# Designing a nanobody against Fusobacterium SepF

The surface this nanobody covers on the cell division protein SepF is largely helical. Exposed hydrophobic side chains lie among small and charged residues, with a tyrosine-bearing loop alongside. Structures and outcomes here are computed, so every statement about binding is a prediction drawn from a modeled interface.

Target sequence: MDCEIAFFKPERFEECLKYVGYLKENKYVHINLADVEENTKKRIMDFLSGAMFIQEGKIIYLGENIICTVPKNGKYFLEYENKLSKKDYPGSYDEEEEIIPIFRK

Starting nanobody: QVQLVESGGGLVQPGGSLRLSCAASGSISSIGAMGWYRQAPGEQRESVASMFQNGFALYADSVKGRFTISRDNAKNTVALQMNSLKPEDTAVYYCHALQGQGGKFEEYWGQGTQVTVSS

The two are predicted to dock like this:
Amino acid sequence: MDCEIAFFKPERFEECLKYVGYLKENKYVHINLADVEENTKKRIMDFLSGAMFIQEGKIIYLGENIICTVPKNGKYFLEYENKLSKKDYPGSYDEEEEIIPIFRK
Amino acid sequence: QVQLVESGGGLVQPGGSLRLSCAASGSISSIGAMGWYRQAPGEQRESVASMFQNGFALYADSVKGRFTISRDNAKNTVALQMNSLKPEDTAVYYCHALQGQGGKFEEYWGQGTQVTVSS
Repeated sequence: MDCEIAFFKPERFEECLKYVGYLKENKYVHINLADVEENTKKRIMDFLSGAMFIQEGKIIYLGENIICTVPKNGKYFLEYENKLSKKDYPGSYDEEEEIIPIFRK
Repeated sequence: QVQLVESGGGLVQPGGSLRLSCAASGSISSIGAMGWYRQAPGEQRESVASMFQNGFALYADSVKGRFTISRDNAKNTVALQMNSLKPEDTAVYYCHALQGQGGKFEEYWGQGTQVTVSS
């Protein structure tokens, strides 16, 4: 694949492993998570967030199910960056949900 | 709180091998990645190798093909086999762990172990 940005719409976690390789090639990866089951979405976000942290890349949150990974030193412009909230982070948890599990009554 | 206990390191000749080991203990749930960073005098700390719970490994280009990272998720341990060592690999090697989820990570570091490659 010879491009500067790639667009994907994965259905399964395993499809996302290759996205980390593209970042080392200085490519941007646009990911639509709409067809991914919620628990898998959380696994994907945790994996990609960790990989970006280690590789010093970024994740841009473009909507409820849309993200873009930015390689180290990658340039971009996002007019609405300061308007995004934690609610736009795919698969995110409220920290209180992690502390008070319903299933342990 | 995660505690990292590492071992290995030492003095070796160019072309030699060393194996580093690190074990995580304490509140070890949700450790998504474990690995090593290194820092030579006067330089910034850099990632050397990291392994995720799913077995995916990241390597710095300078060590790819010479270093191999492995991880035992059941024991929360990670090891780095360092082959074909070069003087440029001389540094303090720090075990590193990323704990967390939902984009909220905490980093934990070992005490560091010296690796010296010289003739």

Numbering runs sequentially along each chain. Residues belong to the nanobody unless marked as the target's. Each mutant is compared with the parent, meaning the best design so far.

## 1. What do p.Ser50Gly, p.Phe56Ile, p.Tyr59Ser and p.Lys104Arg do?

They are expected to reduce affinity sharply, leaving no reliable pose. In the parent's CDR2, Phe56 covers target Leu17, Val20 and Phe47, while Tyr59 forms a backbone hydrogen bond with target Lys24. Isoleucine may cover that hydrophobic patch less well than a ring, though no replacement is isolated.

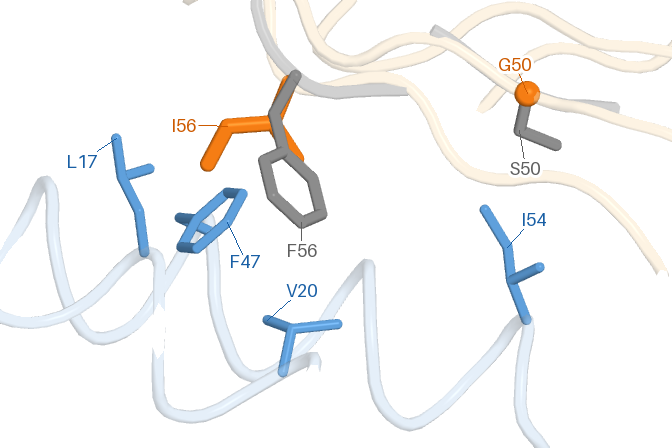
Replacements p.Phe56Ile and p.Ser50Gly on the parent's pose near target Leu17, Val20, Phe47 and Ile54, with old side chains gray, new ones orange and target residues blue. Each close-up shows one of several predicted models, with close polar atoms joined by dashes; the text counts only contacts that most of the models share.

## 2. How do p.Phe52Leu, p.Asn54Ser, p.Tyr59Ser and p.Leu98Arg fare?

A large reduction in affinity is expected, and the model cannot place the mutant confidently. Phe52 in CDR2 lies against target Phe47, Gly50, Ala51 and Ile54; Leu98 in CDR3 meets target Gly50, Phe53 and Ile54. Shrinking one and charging the other plausibly disrupts this nonpolar center.

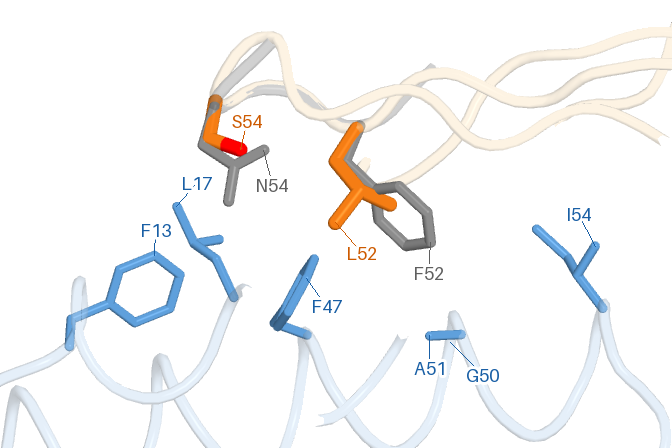
Replacements p.Phe52Leu and p.Asn54Ser on the parent's pose near target Phe13, Phe47 and Ile54.

## 3. What follows from p.Asn54Phe, p.Gln101Arg, p.Gly102Asn and p.Glu107Gln?

Affinity is expected to stay about the same, so the parent stands. Phe54 extends contact from target Phe13 to Leu17 and Phe47. Arg101 forms a salt bridge with target Asp46, and Asn102 reaches target Ser92 and Tyr93. However, framework Asp61 loses its salt bridge to target Lys24, so gains and losses may cancel.

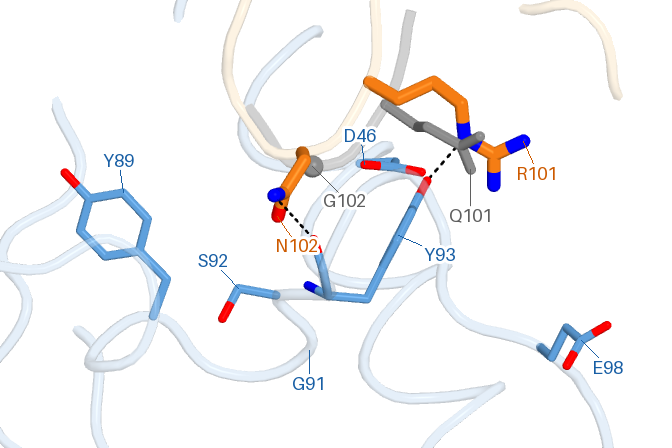
Replacements p.Gln101Arg and p.Gly102Asn beside target Asp46, Ser92 and Tyr93.

## 4. What about p.Phe56Tyr, p.Tyr59Ile, p.Leu98Val and p.Phe105Gly?

This mutant is expected to reduce affinity greatly and has no dependable pose. Valine shortens the central Leu98, and glycine removes the CDR3 ring resting on target Ser49 and Gly50. Lost packing seems a likelier cause than the hydroxyl added at 56.

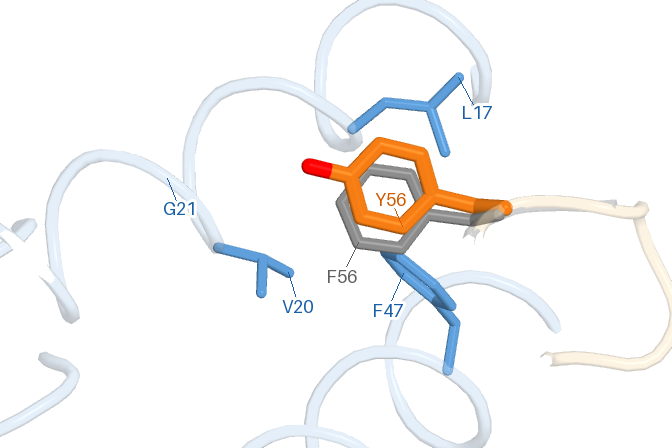
Replacement p.Phe56Tyr on the parent's pose near target Leu17, Val20 and Phe47.

## 5. How does pairing p.Phe52Trp with p.Glu107Asp work out?

The pair is expected to reduce affinity steeply, with placement uncertain. Tryptophan may be too bulky where Phe52 lies over target Gly50 and Ala51, or aspartate too short to reach target Phe53 as Glu107 does.

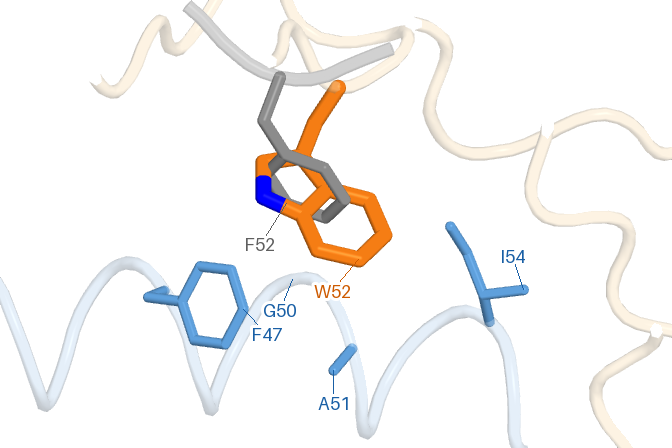
Replacement p.Phe52Trp beside target Phe47, Gly50, Ala51 and Ile54.

## 6. What comes of p.Phe52Arg, p.Leu98Ile, p.Gly102Ala and p.Gly103Tyr?

Expected affinity falls sharply, and no convincing complex emerges. Arginine brings charge into the nonpolar center. The parent's Gly102 and Gly103 form backbone hydrogen bonds with target Asp46 and Tyr89, respectively, and a bulky ring at 103 could distort this stretch of CDR3.

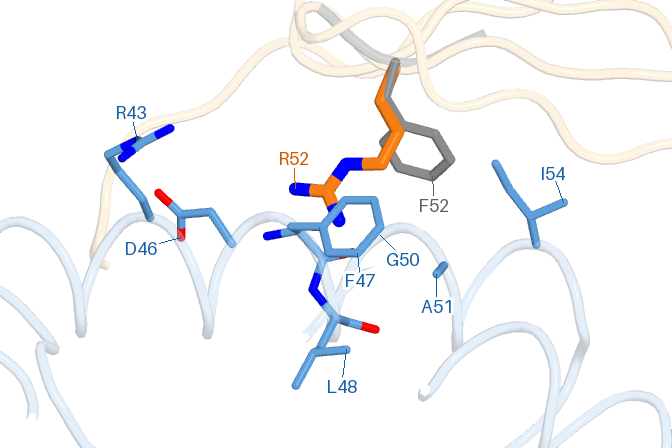
Replacement p.Phe52Arg on the parent's pose near target Phe47, Gly50 and Ile54.

## 7. What is the effect of p.Phe52Asp and p.Lys104Gly?

They are expected to reduce affinity severely, leaving the pose unresolved. Lys104 has no lasting target contact, so suspicion falls on position 52: burying a carboxylate against target Phe47 and Ile54 would cost hydration without supplying a charged partner.

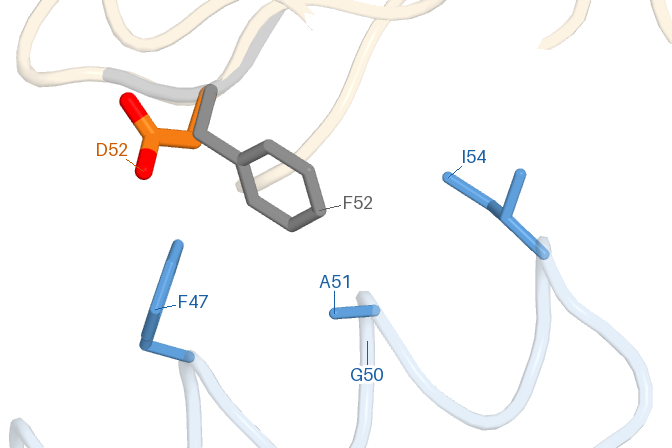
Replacement p.Phe52Asp on the parent's pose near target Phe47, Ala51 and Ile54.

## 8. Where do p.Phe56Trp, p.Leu58Ser, p.Tyr59Gln and p.Gly102Tyr lead?

They are expected to reduce affinity greatly. Trp56 misses target Leu17, Ser58 gives up leucine's packing against target Ile54 and Gln55, and positions 59 and 61 lose their bonds to target Lys24. Tyr102 gains contact with target Tyr89, apparently too little to compensate.

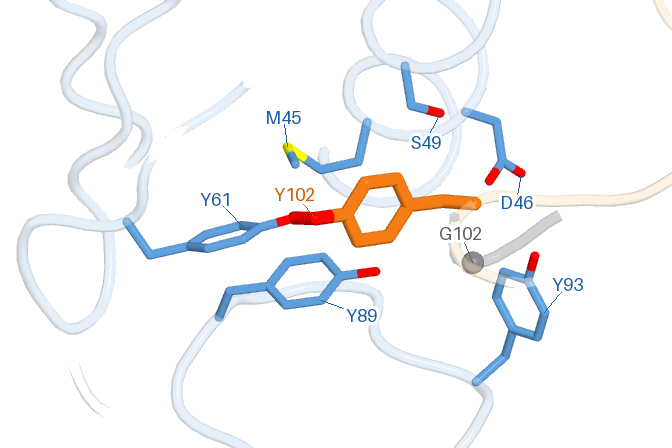
Replacement p.Gly102Tyr beside target Asp46, Tyr89 and Tyr93.

## 9. What happens with p.Phe56Tyr and p.Gly100Val?

They are expected to enhance affinity, and this mutant becomes the parent. Tyr56 preserves the ring's contacts with target Leu17, Val20 and Phe47. In CDR3, Val100 rests against target Asp46, where glycine had no stable contact. That added packing may explain the gain, although Asn54 leaves target Phe13 and Phe105 leaves target Gly50.

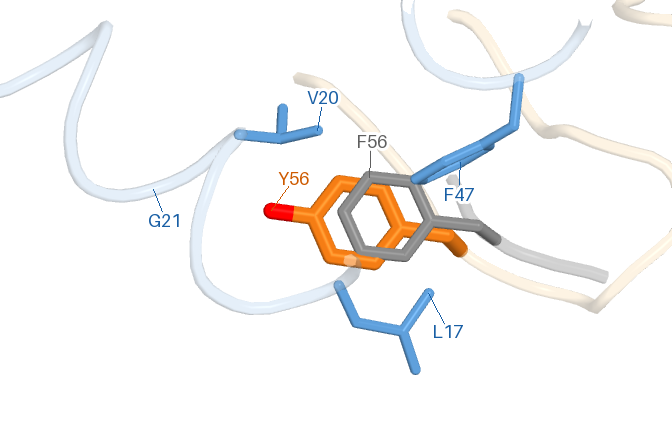
Replacement p.Phe56Tyr beside target Leu17, Val20, Gly21 and Phe47.

## 10. What do p.Gln53Asn, p.Gln101Arg, p.Gly102Asn and p.Lys104Arg bring?

The set is expected to enhance affinity and is carried forward in the new parent. The pose shifts, and Arg104 forms a salt bridge with target Glu95. Asn102 keeps the backbone bond to target Asp46 while adding packing against target Ser92 and Tyr93, and Asn54 meets target Phe13 and Phe47. Arg101 only grazes the target, and Asn53 makes no lasting contact. A better hold on the target's loop is a plausible explanation.

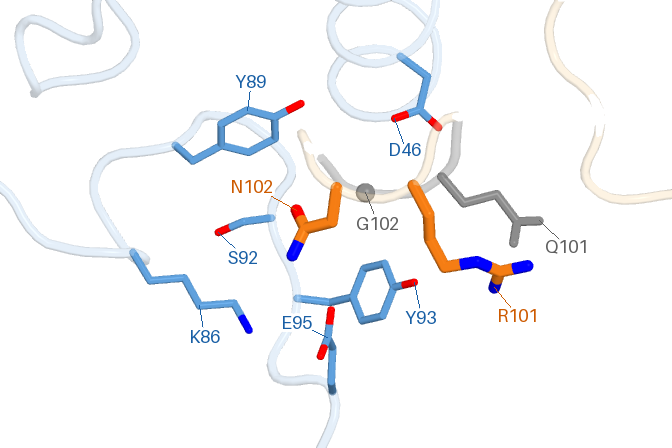
Replacements p.Gly102Asn and p.Gln101Arg beside target Asp46, Ser92, Tyr93 and Glu95.

## 11. How do p.Ile28Thr and p.Ala33Ile in CDR1 compare?

They are expected to reduce affinity. Position 28 stays clear of the interface. Ile33 gains packing on target Gly50 and Ile54, but Phe52 loses target Ile54, and Asn54 trades target Phe13 and Phe47 for target Phe103. The larger side chain may crowd CDR2.

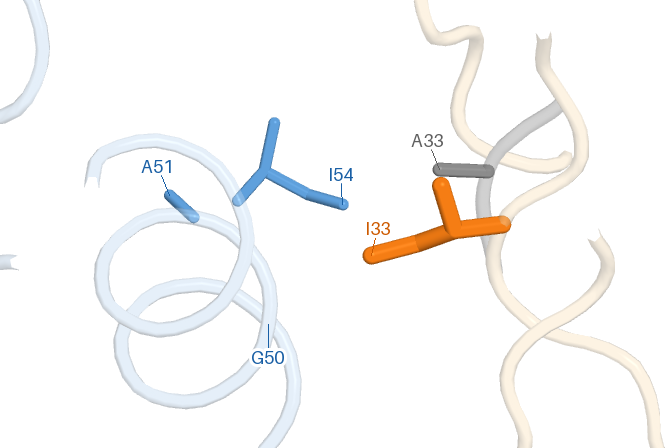
Replacement p.Ala33Ile beside target Gly50, Ala51 and Ile54.

## 12. What results from p.Ala33Tyr, p.Ser50Ala, p.Arg101Phe and p.Phe105Leu?

A steep drop in affinity is expected, with no trustworthy pose. Ala33 only brushes target Ile54, yet tyrosine could overfill that space. Leucine also removes the ring that now lies against target Ser49 and Phe53.

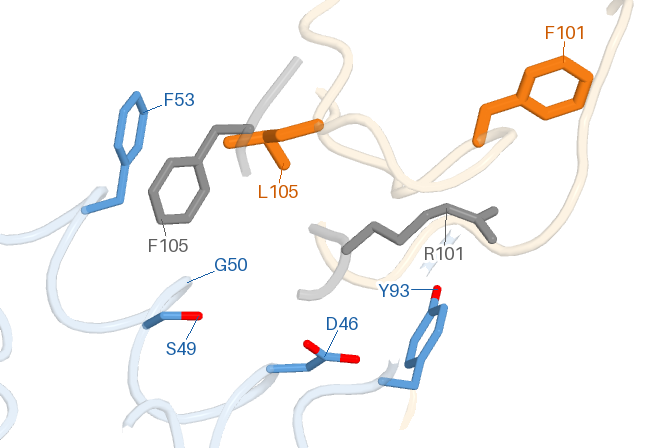
Replacements p.Phe105Leu and p.Arg101Phe on the parent's pose near target Ser49, Phe53 and Tyr93.

## 13. What do p.Asn54Phe and p.Glu107Gln do on their own?

They are expected to reduce affinity. Phe54 adds target Leu17 to its contacts, and Gln107 still touches target Phe53. But the pose shifts, separating Gly103 from target Tyr89 and Arg104 from target Glu95. Extra hydrophobic contact seems not to repay those polar bonds.

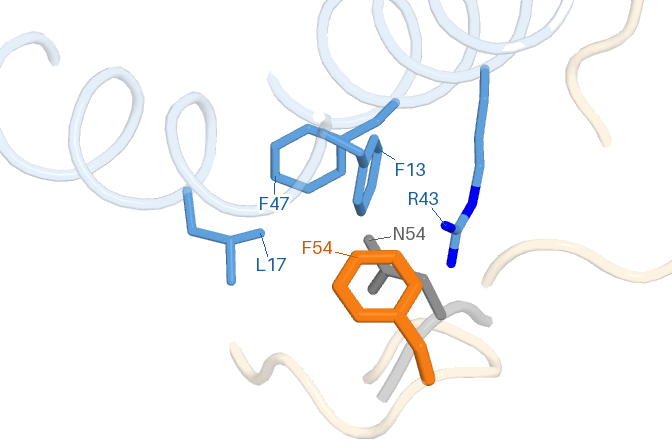
Replacement p.Asn54Phe beside target Phe13, Leu17 and Phe47.

## 14. How does the parent respond to p.Ser50Met and p.Asn102Ser?

The changes are expected to reduce affinity greatly, and the pose becomes uncertain. Serine may lose asparagine's reach to target Ser92 and Tyr93. Since glycine at 102 permits a pose, crowding by Met50 near target Ile54 seems the stronger suspect.

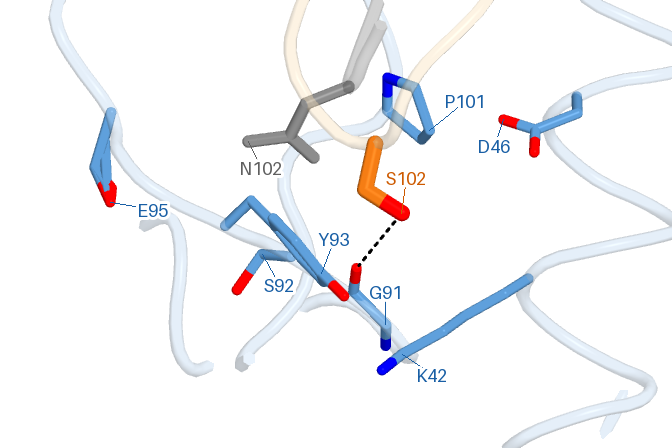
Replacement p.Asn102Ser beside target Asp46, Ser92 and Tyr93.

## 15. What about p.Ser50Ala, p.Val100Ile, p.Gly103Asp and p.Phe105Tyr?

Affinity is expected to fall. Ala50 and Tyr105 keep their predecessors' contacts, and Ile100 adds target Gly50. Asp103, however, loses the backbone bond to target Tyr89, and Arg104 parts from target Glu95. Glycine's flexibility may be what positions this loop.

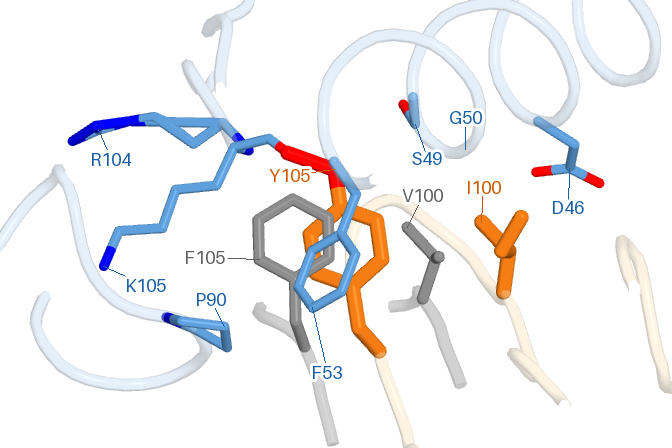
Replacements p.Phe105Tyr and p.Val100Ile beside target Asp46, Ser49, Gly50 and Phe53.

## 16. What changes with p.Leu58His, p.Tyr59Thr, p.Leu98His and p.Val100Ile?

They are expected to reduce affinity sharply. The nanobody adopts a different pose, with His58 hydrogen bonded to target Glu64 and His98 against target Tyr61. Both original leucines contact target Ile54, so polar histidines probably suit that patch poorly.

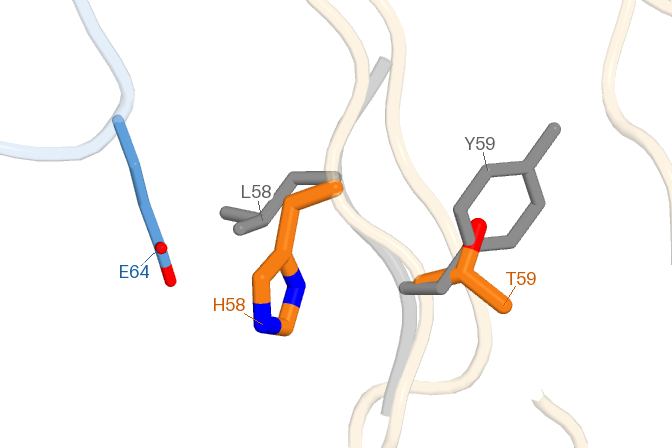
Replacements p.Leu58His and p.Tyr59Thr with target Glu64, the parent overlaid on the mutant's pose.

## 17. How do p.Tyr56Trp and p.Leu98Ile turn out?

A large loss of affinity is expected, without a credible pose. Both retain nonpolar bulk, which suggests that shape matters: tryptophan enlarges the ring over target Leu17 and Val20, and isoleucine moves the branch point beside target Gly50.

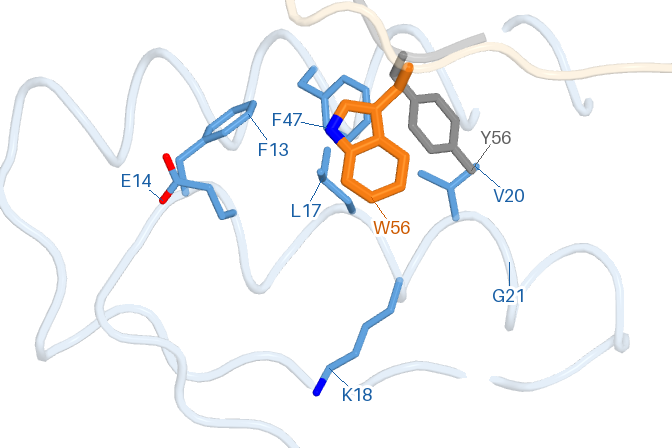
Replacement p.Tyr56Trp on the parent's pose near target Leu17, Val20 and Phe47.

## 18. What follows from p.Tyr56Gln and p.Glu107Ile?

They are expected to reduce affinity heavily, and the model finds no firm placement. Glutamine puts a polar amide where a ring covers target Leu17, Val20 and Phe47, a likely mismatch. Isoleucine's own effect beside target Phe53 remains unknown.

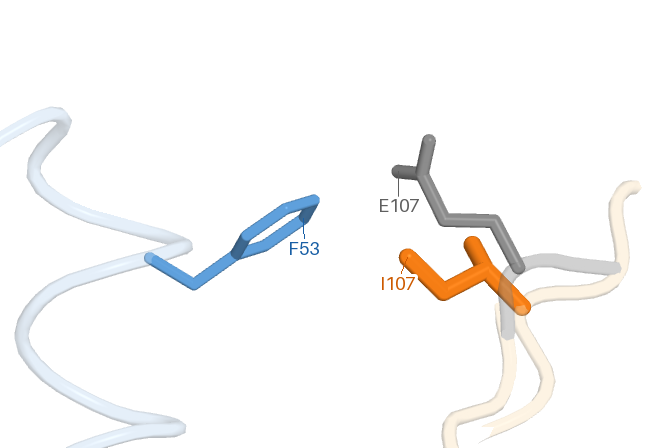
Replacement p.Glu107Ile on the parent's pose near target Phe53.

## 19. What comes of p.Asn54Pro, p.Leu98Thr, p.Gly103Ser and p.Phe105Ile?

Expected affinity drops sharply, with no reliable complex. Thr98 and Ile105 both offer less surface to target Phe53, while proline and the loss of glycine could restrict CDR2 and CDR3. Their effects cannot be separated.

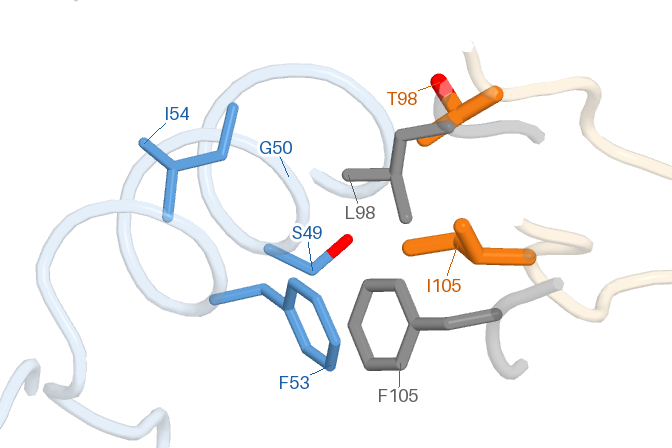
Replacements p.Phe105Ile and p.Leu98Thr on the parent's pose near target Ser49, Phe53 and Ile54.

## What the target wants from a binder

The best design is mutant 10, carrying p.Gln53Asn, p.Phe56Tyr, p.Gly100Val, p.Gln101Arg, p.Gly102Asn and p.Lys104Arg. It is expected to enhance affinity greatly over the start, though its interface is modeled with only moderate confidence and leaves Lys64 near the like-charged target Lys24.

Final nanobody: QVQLVESGGGLVQPGGSLRLSCAASGSISSIGAMGWYRQAPGEQRESVASMFNNGYALYADSVKGRFTISRDNAKNTVALQMNSLKPEDTAVYYCHALQVRNGRFEEYWGQGTQVTVSS

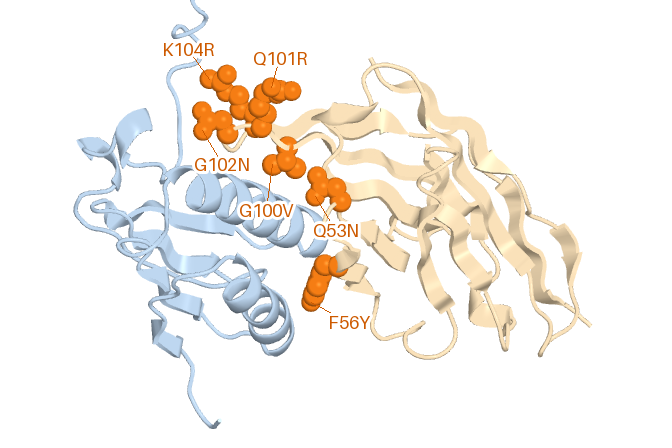
The final complex, with the target pale blue, the nanobody pale orange and side chains that differ from the start as orange spheres.

The predictions favor closely fitted hydrophobic side chains over the target's helices: Phe52, Leu58 and Leu98 around target Ile54, tyrosine or phenylalanine at 56 over target Leu17, Val20 and Phe47, and a ring at 105 against target Ser49 and Phe53. Around these, they favor keeping Tyr59 by target Lys24, Val100 against target Asp46, and Asn102, Gly103 and Arg104 along the target's loop from Tyr89 to Glu95.

They disfavor charge at 52 or 98, tryptophan at 52 or 56, bulk at 33 or 50, and added packing that costs the loop's polar bonds. Because replacements always come in groups, each preference remains an inference.